Scientist: A leucine flanked by a glutamine and an aspartate stands out in this largely polar site on a helix-turn-helix transcriptional regulator from Lactobacillaceae. The binder is an antibody Fv, numbered sequentially along each chain.

The target is: MKRLRELRLENAETQLDLSVELDFDAQEISRYERGVVSPSLKRLIMIADYFDVSIDYLVGRSDER

The starting design is: VH: EVQLVESGGGLVKPGGSLRLSCAASGYTSSAYGTHWVRQAPGKGLEWIGYINNKSGRKHYNEKFKTRFTISVDKAKNSAYLQMNSLRAEDTAVYYCTRTTPDSIPLLYWGQGTLVTVSS VL: DIQMTQSPSSLSASVGDRVTITCRASEDINEDIAWYQQKPGKVPKLLIYDADTLQTGVPSRFSGTGSGTDYTLTISSLQPEDVATYFCQQWISKQMTFGQGTKLEIK

Computed backbone of the complex, before any changes:
Amino acid sequence: MKRLRELRLENAETQLDLSVELDFDAQEISRYERGVVSPSLKRLIMIADYFDVSIDYLVGRSDER
Amino acid sequence: EVQLVESGGGLVKPGGSLRLSCAASGYTSSAYGTHWVRQAPGKGLEWIGYINNKSGRKHYNEKFKTRFTISVDKAKNSAYLQMNSLRAEDTAVYYCTRTTPDSIPLLYWGQGTLVTVSS
Amino acid sequence: DIQMTQSPSSLSASVGDRVTITCRASEDINEDIAWYQQKPGKVPKLLIYDADTLQTGVPSRFSGTGSGTDYTLTISSLQPEDVATYFCQQWISKQMTFGQGTKLEIK
Repeated sequence: MKRLRELRLENAETQLDLSVELDFDAQEISRYERGVVSPSLKRLIMIADYFDVSIDYLVGRSDER
Repeated sequence: EVQLVESGGGLVKPGGSLRLSCAASGYTSSAYGTHWVRQAPGKGLEWIGYINNKSGRKHYNEKFKTRFTISVDKAKNSAYLQMNSLRAEDTAVYYCTRTTPDSIPLLYWGQGTLVTVSS
Repeated sequence: DIQMTQSPSSLSASVGDRVTITCRASEDINEDIAWYQQKPGKVPKLLIYDADTLQTGVPSRFSGTGSGTDYTLTISSLQPEDVATYFCQQWISKQMTFGQGTKLEIK
């Protein structure tokens, strides 16, 4: 997920930082960003809410946050 | 390049307290998580905990949670390990480590600082 | 906590030998394992992460493999500078744990 990496770096966070903030397992953000695993709908909502963006922006369906 | 320097180690009596420092320099905007890891003489590595340098959110190895506290000073680009109620088994070299934004493993290591807990 | 058990605890080998070191996790860690090298008197250095990905600057004689609970670090042709203690580490949980280490010496 390209947008996830962009949002995380805007916040000056490592992948582990974000996993801790969202209470995910240590490697889950890395897997989402690399495209090895897709987050569940519940997790997409949690991530979008954390960054205060739409899910459409997060997954690349929209350029509007 | 990220450079980490630990300081504050030394000799302390059992029951005492000590604060270790980890000063970071170099590519600070690209490395925001700090871990503490220790190694007793002739032994393996033991993870102590982690702090998010931006938010201050902490996560500890449960073994240390009641006696050890990790903190940051963003202005000095430094992290700290406060150790209380020290015991002989806490004798070790203490390392601070950091990851890059895209690296999960412990990539950057300081030289370590020795803590000796002895009567 | 996830326990990481390395074997052997120590070994001696000759220059040019193929060396294998194993790490067994107490539960499935889904390839979230890193390998570190610590030369005598030095700090640990990352060799391999995600079970099989070489860190930049690590010689190609080092390789990693494995899945589930069983993982292996291999040195295809041992060099004198490979004298070190090697550690595995799981990264799947926020309660990160290391193996006990494997000390590698030259005969």

Colleague: That leucine is target L16. Every structure and binding effect we discuss is computed, not measured.

Scientist: Is heavy-chain H35Y likely to compromise the binder's hold on the target?

Colleague: Yes, the hold probably weakens. This CDR-H1 histidine only grazes target L16, and the mutant has no reliable placement. Tyrosine may be too large here. The starting design remains the current lead.

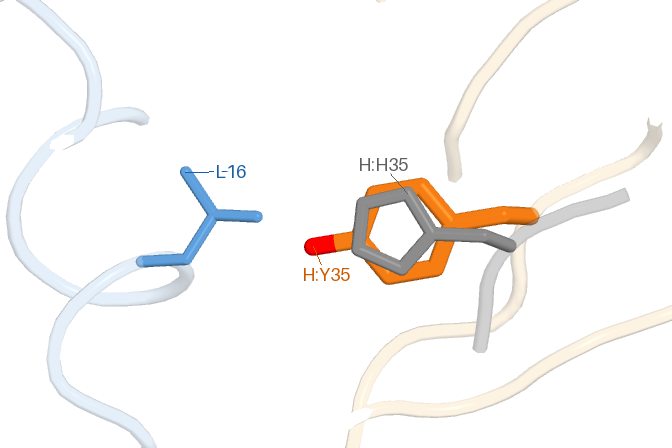
Heavy-chain H35Y near target L16, with the old side chain gray, the new one orange and the target blue. In every panel, a dashed line is a polar contact in that particular model; the discussion ignores those that don't recur across predictions.

Scientist: Does heavy-chain Y32I with light-chain N30T/D32E/K94R gain or lose affinity?

Colleague: It loses predicted affinity. In the current lead, heavy-chain Y32 rests on target A12. Light-chain N30 and D32 engage target R31, while light-chain K94 forms a salt bridge with target D23. D32E and K94R preserve charge but alter reach and shape. The mutant's pose is uncertain, and no single mutation can be blamed.

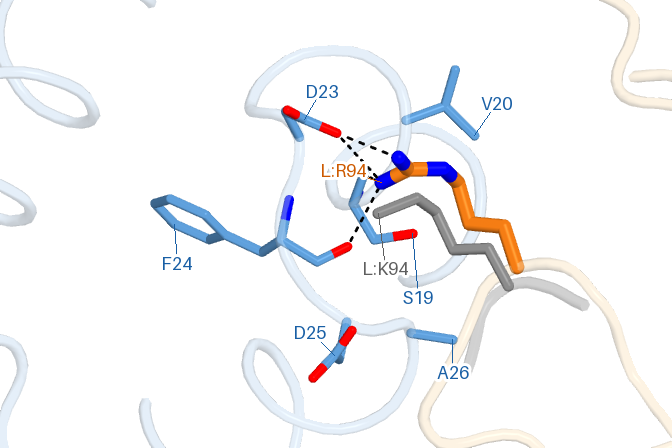
Light-chain K94R near target D23, F24 and D25.

Scientist: What is the net effect of heavy-chain N52K?

Colleague: A predicted loss in binding. The CDR-H2 asparagine lies against target D17, so a positive charge might seem welcome, yet no dependable complex emerges. Perhaps lysine is too long for the space.

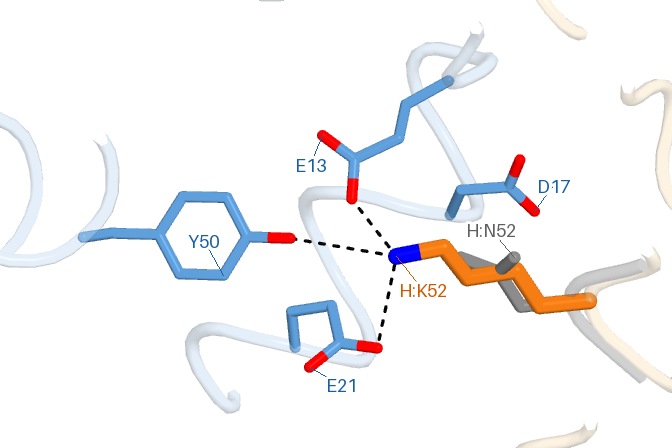
Heavy-chain N52K near target E13, D17 and E21.

Scientist: Does heavy-chain P101I reduce binding?

Colleague: No, predicted binding holds. Like proline, isoleucine at this CDR-H3 position touches target L9 and makes backbone hydrogen bonds to target R8 and Q15. It adds contact with target A12, E13 and T14, while light-chain N30 loses its bond to target R31. With no net benefit, it is not kept.

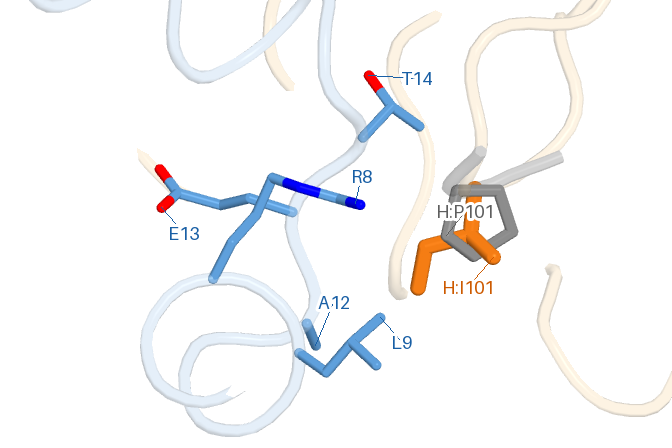
Heavy-chain P101I beside target R8, L9, A12, E13 and T14.

Scientist: With heavy-chain N52A, would the complex be more or less stable?

Colleague: About equally stable, by prediction. Alanine still sits against target D17. Heavy-chain K54 gains a hydrogen bond to target N11, while heavy-chain Y32 and P101 lose contact with target A12 and L9, respectively. Tolerating alanine but not lysine suggests limited room here. The asparagine stays.

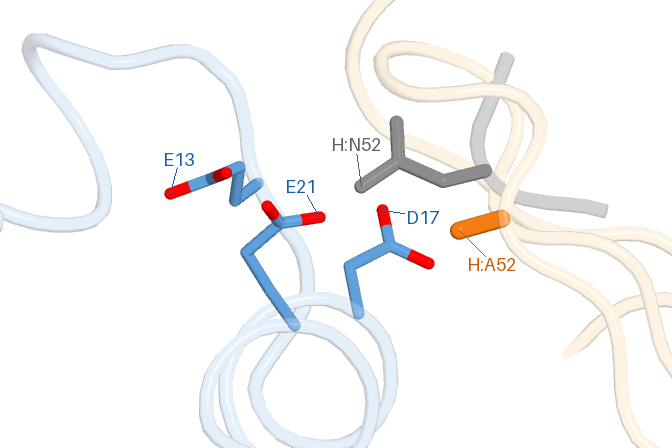
Heavy-chain N52A near target E13, D17 and E21.

Scientist: What's the binding verdict on heavy-chain S55R/P101R with light-chain I92Y/K94T?

Colleague: Favorable, with stronger predicted binding. Heavy-chain S55 has no lasting contact, whereas arginine reaches target A12 and hydrogen-bonds to the backbone of target N11. Heavy-chain R101 keeps proline's contacts, though it brings a like charge near target R5.

In CDR-L3, light-chain I92 only skims the target loop. Tyrosine lies against target D25, hydrogen-bonds to it and pairs backbone to backbone with target A26. Light-chain T94 trades lysine's bonds to target D23 and F24 for packing against target L16, V20 and A26, a nonpolar patch that should suit its methyl group. The credit belongs to the set, and this mutant becomes the current lead.

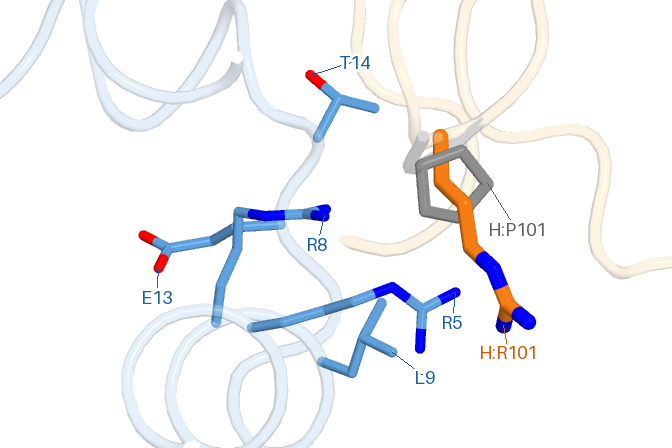
Heavy-chain P101R near target R5, R8 and L9.

Scientist: Would light-chain S93G compromise the hold?

Colleague: Yes, probably severely. Serine only brushes target A26, so direct contacts don't explain why the mutant lacks a credible pose. Glycine may loosen CDR-L3 between light-chain Y92 and T94, which both lie on the target.

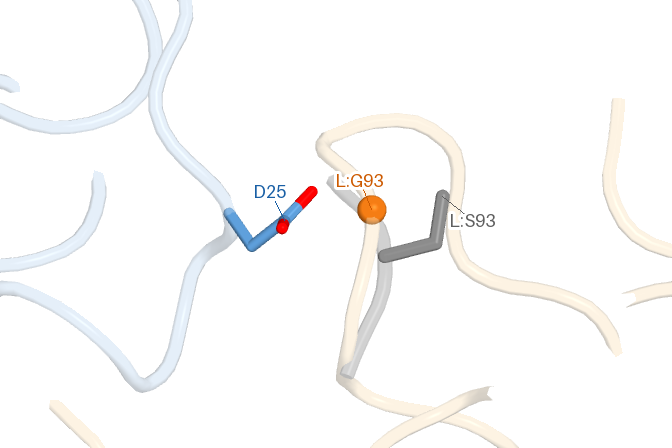
Light-chain S93G near target D25.

Scientist: Tell me whether light-chain W91T gains or loses affinity.

Colleague: It gains predicted affinity. In the current lead, this CDR-L3 tryptophan makes little contact with target A26 and Q27. Threonine fits against target Q27 and hydrogen-bonds to it. Light-chain D50 also bonds to that glutamine, and heavy-chain I104 settles against it, although contacts from heavy-chain S103 to target Q15 and light-chain N30 to target R31 disappear. A small hydroxyl side chain seems to suit the glutamine's amide better than a bulky ring does. W91T is carried forward.

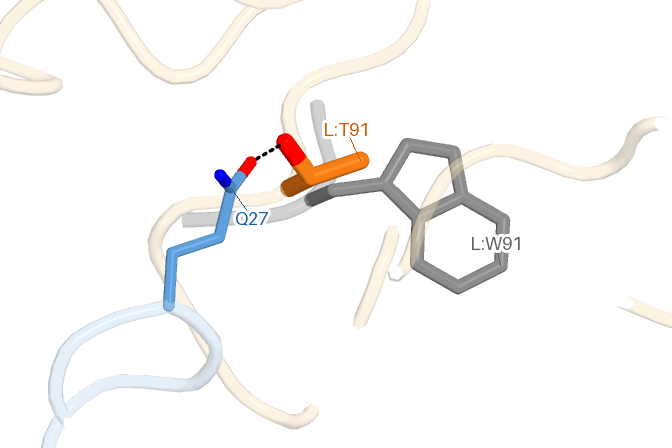
Light-chain W91T beside target Q27.

Scientist: What is the net effect of heavy-chain Y50F/N52P with light-chain D32N/Y92G?

Colleague: A large predicted loss, with no trustworthy pose. In the current lead, heavy-chain Y50 hydrogen-bonds to target T14 and D17, and heavy-chain N52 to target D17 and the backbone of target A12. Phenylalanine and proline lack those polar groups. Light-chain D32N removes the charge paired with target R31, and Y92G removes the ring on target D25. Any of these could contribute.

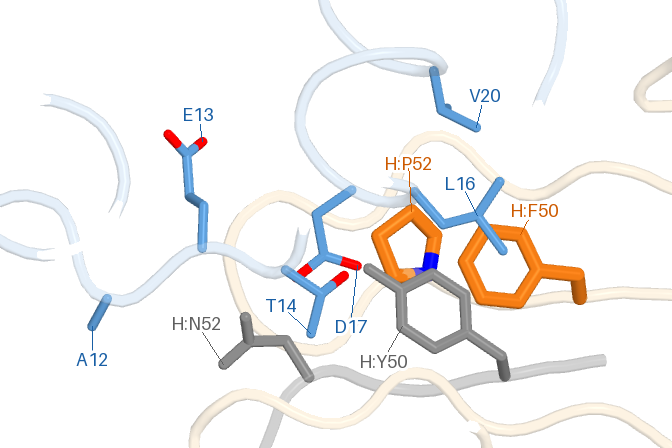
Heavy-chain Y50F/N52P near target A12, T14, L16 and D17.

Scientist: Does heavy-chain T34I reduce binding?

Colleague: No, binding is expected to hold. Neither side chain at this CDR-H1 position keeps contact with the target, and heavy-chain K54 slips off target A12 without evident cost. The current lead stands.

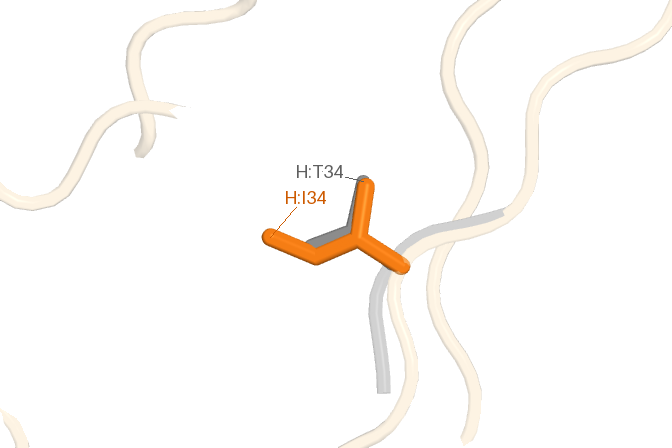
Heavy-chain T34I, with no target residue close enough to be drawn.

Scientist: Would heavy-chain D102W make the complex more or less stable?

Colleague: Much less stable, as modelled. This CDR-H3 aspartate forms salt bridges with target R5 and R8, despite the like charge of target E33 nearby. Tryptophan gives those up and leans on target R34. Heavy-chain R101 also loses target R8 and L9, and light-chain T91 no longer sits against target Q27. The carboxylate appears to anchor the loop in a way that aromatic bulk cannot.

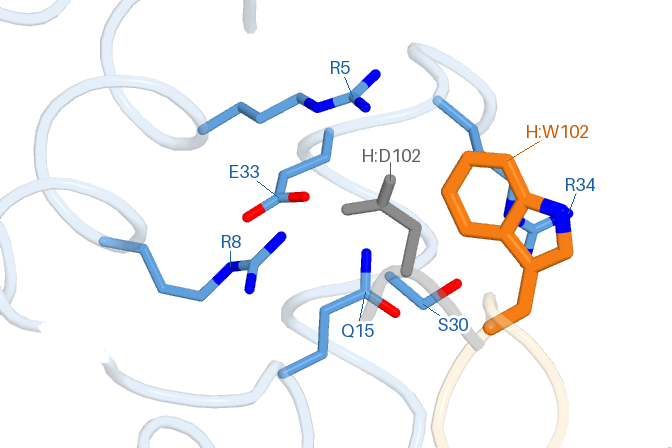
Heavy-chain D102W among target R5, R8, E33 and R34.

Scientist: And the verdict on heavy-chain R55Q?

Colleague: No real change in predicted binding. Glutamine keeps the hydrogen bond to the backbone of target N11 but gives up arginine's contact with target A12 and E13. Heavy-chain K54 also leaves target A12, and heavy-chain R57 loses its salt bridge with target E21. A positive charge at position 55 seems dispensable, though the current lead keeps arginine.

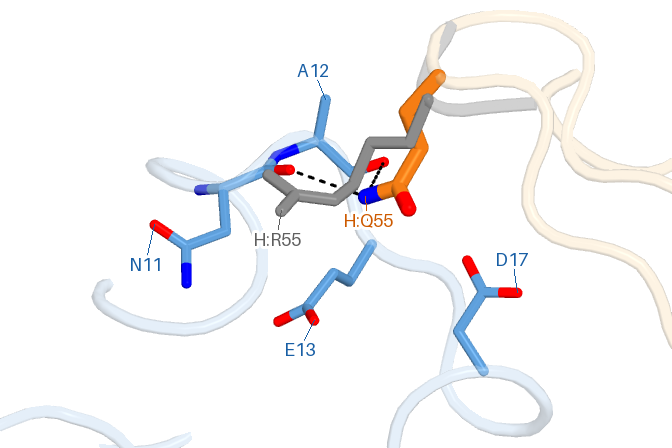
Heavy-chain R55Q near target N11, A12 and E13.

Scientist: Is heavy-chain Y32H/Y50F/R57K/D102Y likely to compromise the hold?

Colleague: Yes, probably by a wide margin, and the mutant cannot be placed with any certainty. Heavy-chain Y32 scarcely meets target T14, but heavy-chain R57 forms salt bridges with target E13 and E21 and hydrogen-bonds to the target's own Y50. Lysine may not reproduce that network. The mutant also lacks the hydroxyl facing target D17 and the carboxylate facing target R5 and R8. Losing the latter fits the D102W result, but it isn't isolated here.

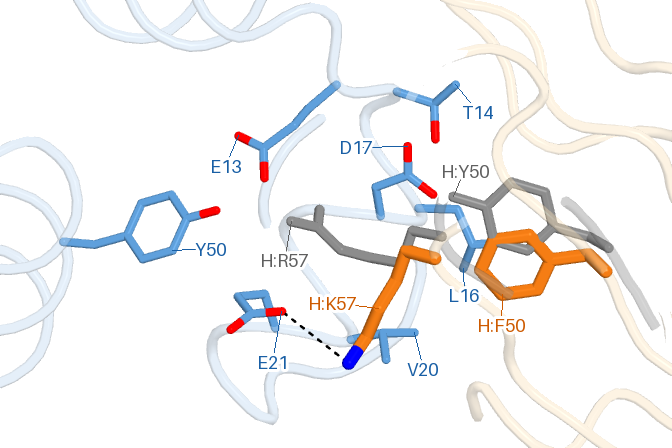
Heavy-chain R57K/Y50F near target E13, D17, E21 and Y50.

Scientist: Does heavy-chain Y32I/G33Y/D102F with light-chain D32E gain or lose affinity?

Colleague: It loses a great deal of predicted affinity, and its position is unresolved. Heavy-chain Y32 and G33 only graze target T14, and a ring replacing glycine could crowd that spot. Heavy-chain F102 cannot form aspartate's salt bridges, while light-chain D32E lengthens the acid paired with target R31. Their shares can't be separated.

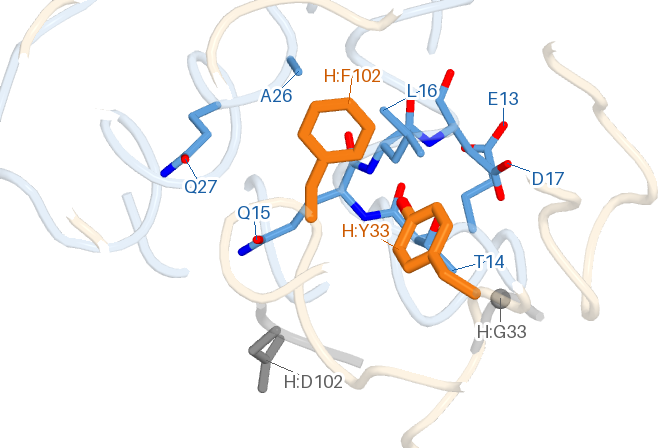
Heavy-chain D102F/G33Y, laid onto the earlier design's pose, near target T14, Q15 and L16.

Scientist: What is the net effect of heavy-chain Y50G/D102S with light-chain D32N/D50P?

Colleague: A large computed loss in binding, without a convincing pose. Glycine removes the ring covering target L16 and D17. The other mutations remove acids that pair with target arginines: heavy-chain D102 with R5 and R8, light-chain D32 with R31, and light-chain D50, in CDR-L2, with R34. Lost charge pairing is a plausible cause, but so is lost packing.

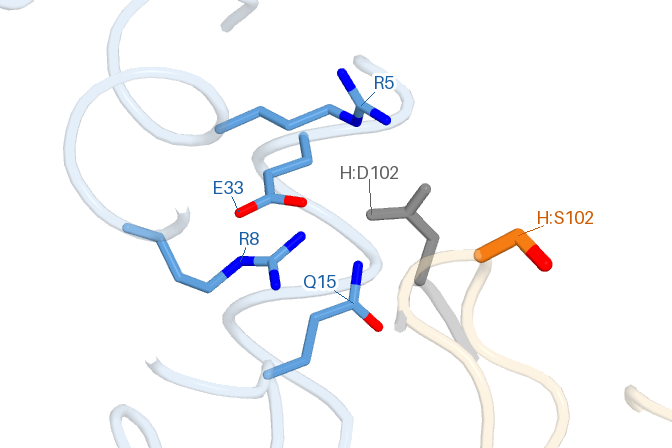
Heavy-chain D102S, laid onto the earlier design's pose, near target R5, R8, Q15 and E33.

Scientist: Does heavy-chain G33N reduce binding?

Colleague: No, it increases predicted binding. Glycine hardly reaches target T14, whereas asparagine rests against it and forms a hydrogen bond. Heavy-chain Y50 gains contact with target V20, though light-chain T91 packs less closely on target Q27. A compact, neutral amide seems well matched to the threonine's hydroxyl. This mutant becomes the current lead.

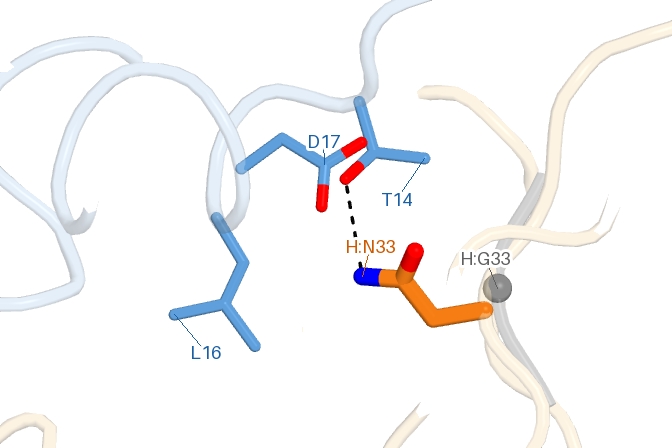
Heavy-chain G33N near target T14, L16 and D17.

Scientist: With heavy-chain K54Q, is the complex more or less stable?

Colleague: Its computed stability is about the same. Lysine and glutamine both lie against target A12, which suggests that this CDR-H2 contact doesn't depend on charge. The lysine stays.

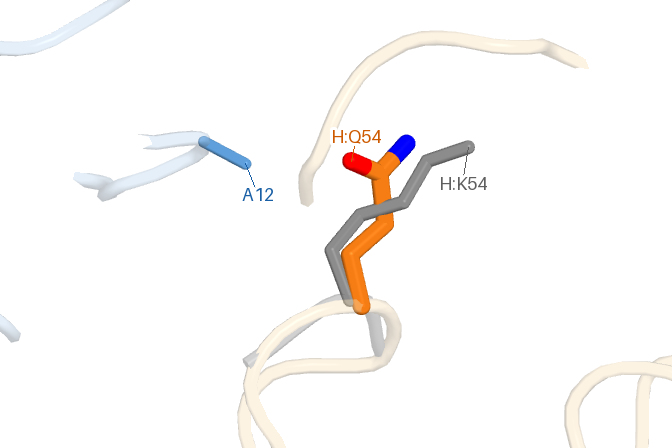
Heavy-chain K54Q beside target A12.

Scientist: What's the verdict on heavy-chain N33D/K54Y with light-chain N30Y/Y92F?

Colleague: Unfavorable, with weaker predicted binding. Heavy-chain D33 keeps the bond to target T14 but puts a negative charge near target D17. Heavy-chain Y54 still touches target A12, while light-chain Y30 loses asparagine's faint contact with target R31. Light-chain F92 keeps its packing and backbone pairing but has no hydroxyl to bond to target D25. Repulsion and that missing bond are reasonable suspects, though neither is isolated.

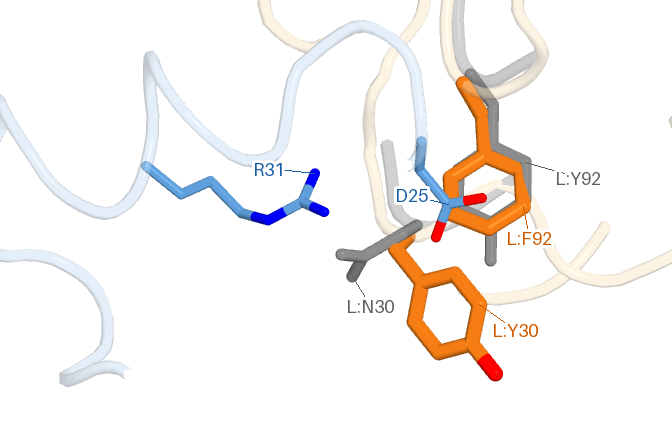
Light-chain Y92F/N30Y near target D25 and R31.

Scientist: Which design is best overall?

Colleague: The one carrying heavy-chain G33N/S55R/P101R and light-chain W91T/I92Y/K94T. It is predicted to bind far better than the starting design, and its modelled interface is well defined.

Its sequence is: VH: EVQLVESGGGLVKPGGSLRLSCAASGYTSSAYNTHWVRQAPGKGLEWIGYINNKRGRKHYNEKFKTRFTISVDKAKNSAYLQMNSLRAEDTAVYYCTRTTRDSIPLLYWGQGTLVTVSS VL: DIQMTQSPSSLSASVGDRVTITCRASEDINEDIAWYQQKPGKVPKLLIYDADTLQTGVPSRFSGTGSGTDYTLTISSLQPEDVATYFCQQTYSTQMTFGQGTKLEIK

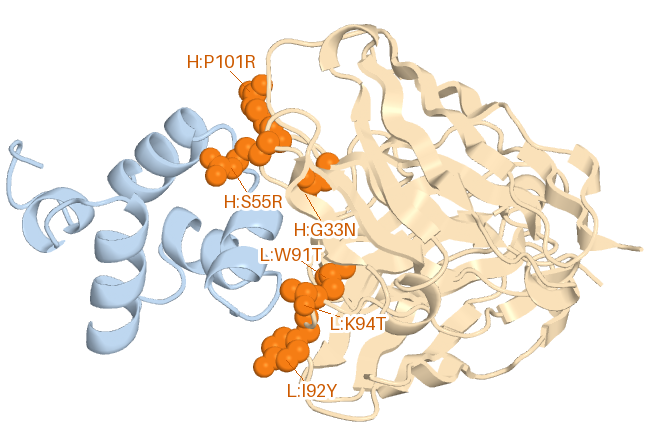
The whole final complex, with the target pale blue, the binder pale orange and side chains that differ from the start as orange spheres.

Scientist: So what does this target want from a binder?

Colleague: The predictions favor acids facing its arginines, most clearly heavy-chain D102 at target R5 and R8. They also favor compact, neutral hydrogen-bonding side chains: heavy-chain N33 at target T14 and light-chain T91 at target Q27.

The best model also has light-chain D32 pairing with target R31, heavy-chain R57 with target E13 and E21, and tyrosines at heavy-chain 50 and light-chain 92 bonding to target D17 and D25. Around target L16, V20 and A26, heavy-chain I104 and light-chain T94 and M96 supply nonpolar packing. None of these positions is tested alone, so that guidance is less certain.

Heavy-chain 34, 54, 55 and 101 tolerate the substitutions tried. The predictions disfavor tyrosine at heavy-chain 35, lysine at heavy-chain 52, glycine at light-chain 93 and possibly an acid at heavy-chain 33. Every mutant that gives up the aspartate at heavy-chain 102 is predicted to bind far more weakly.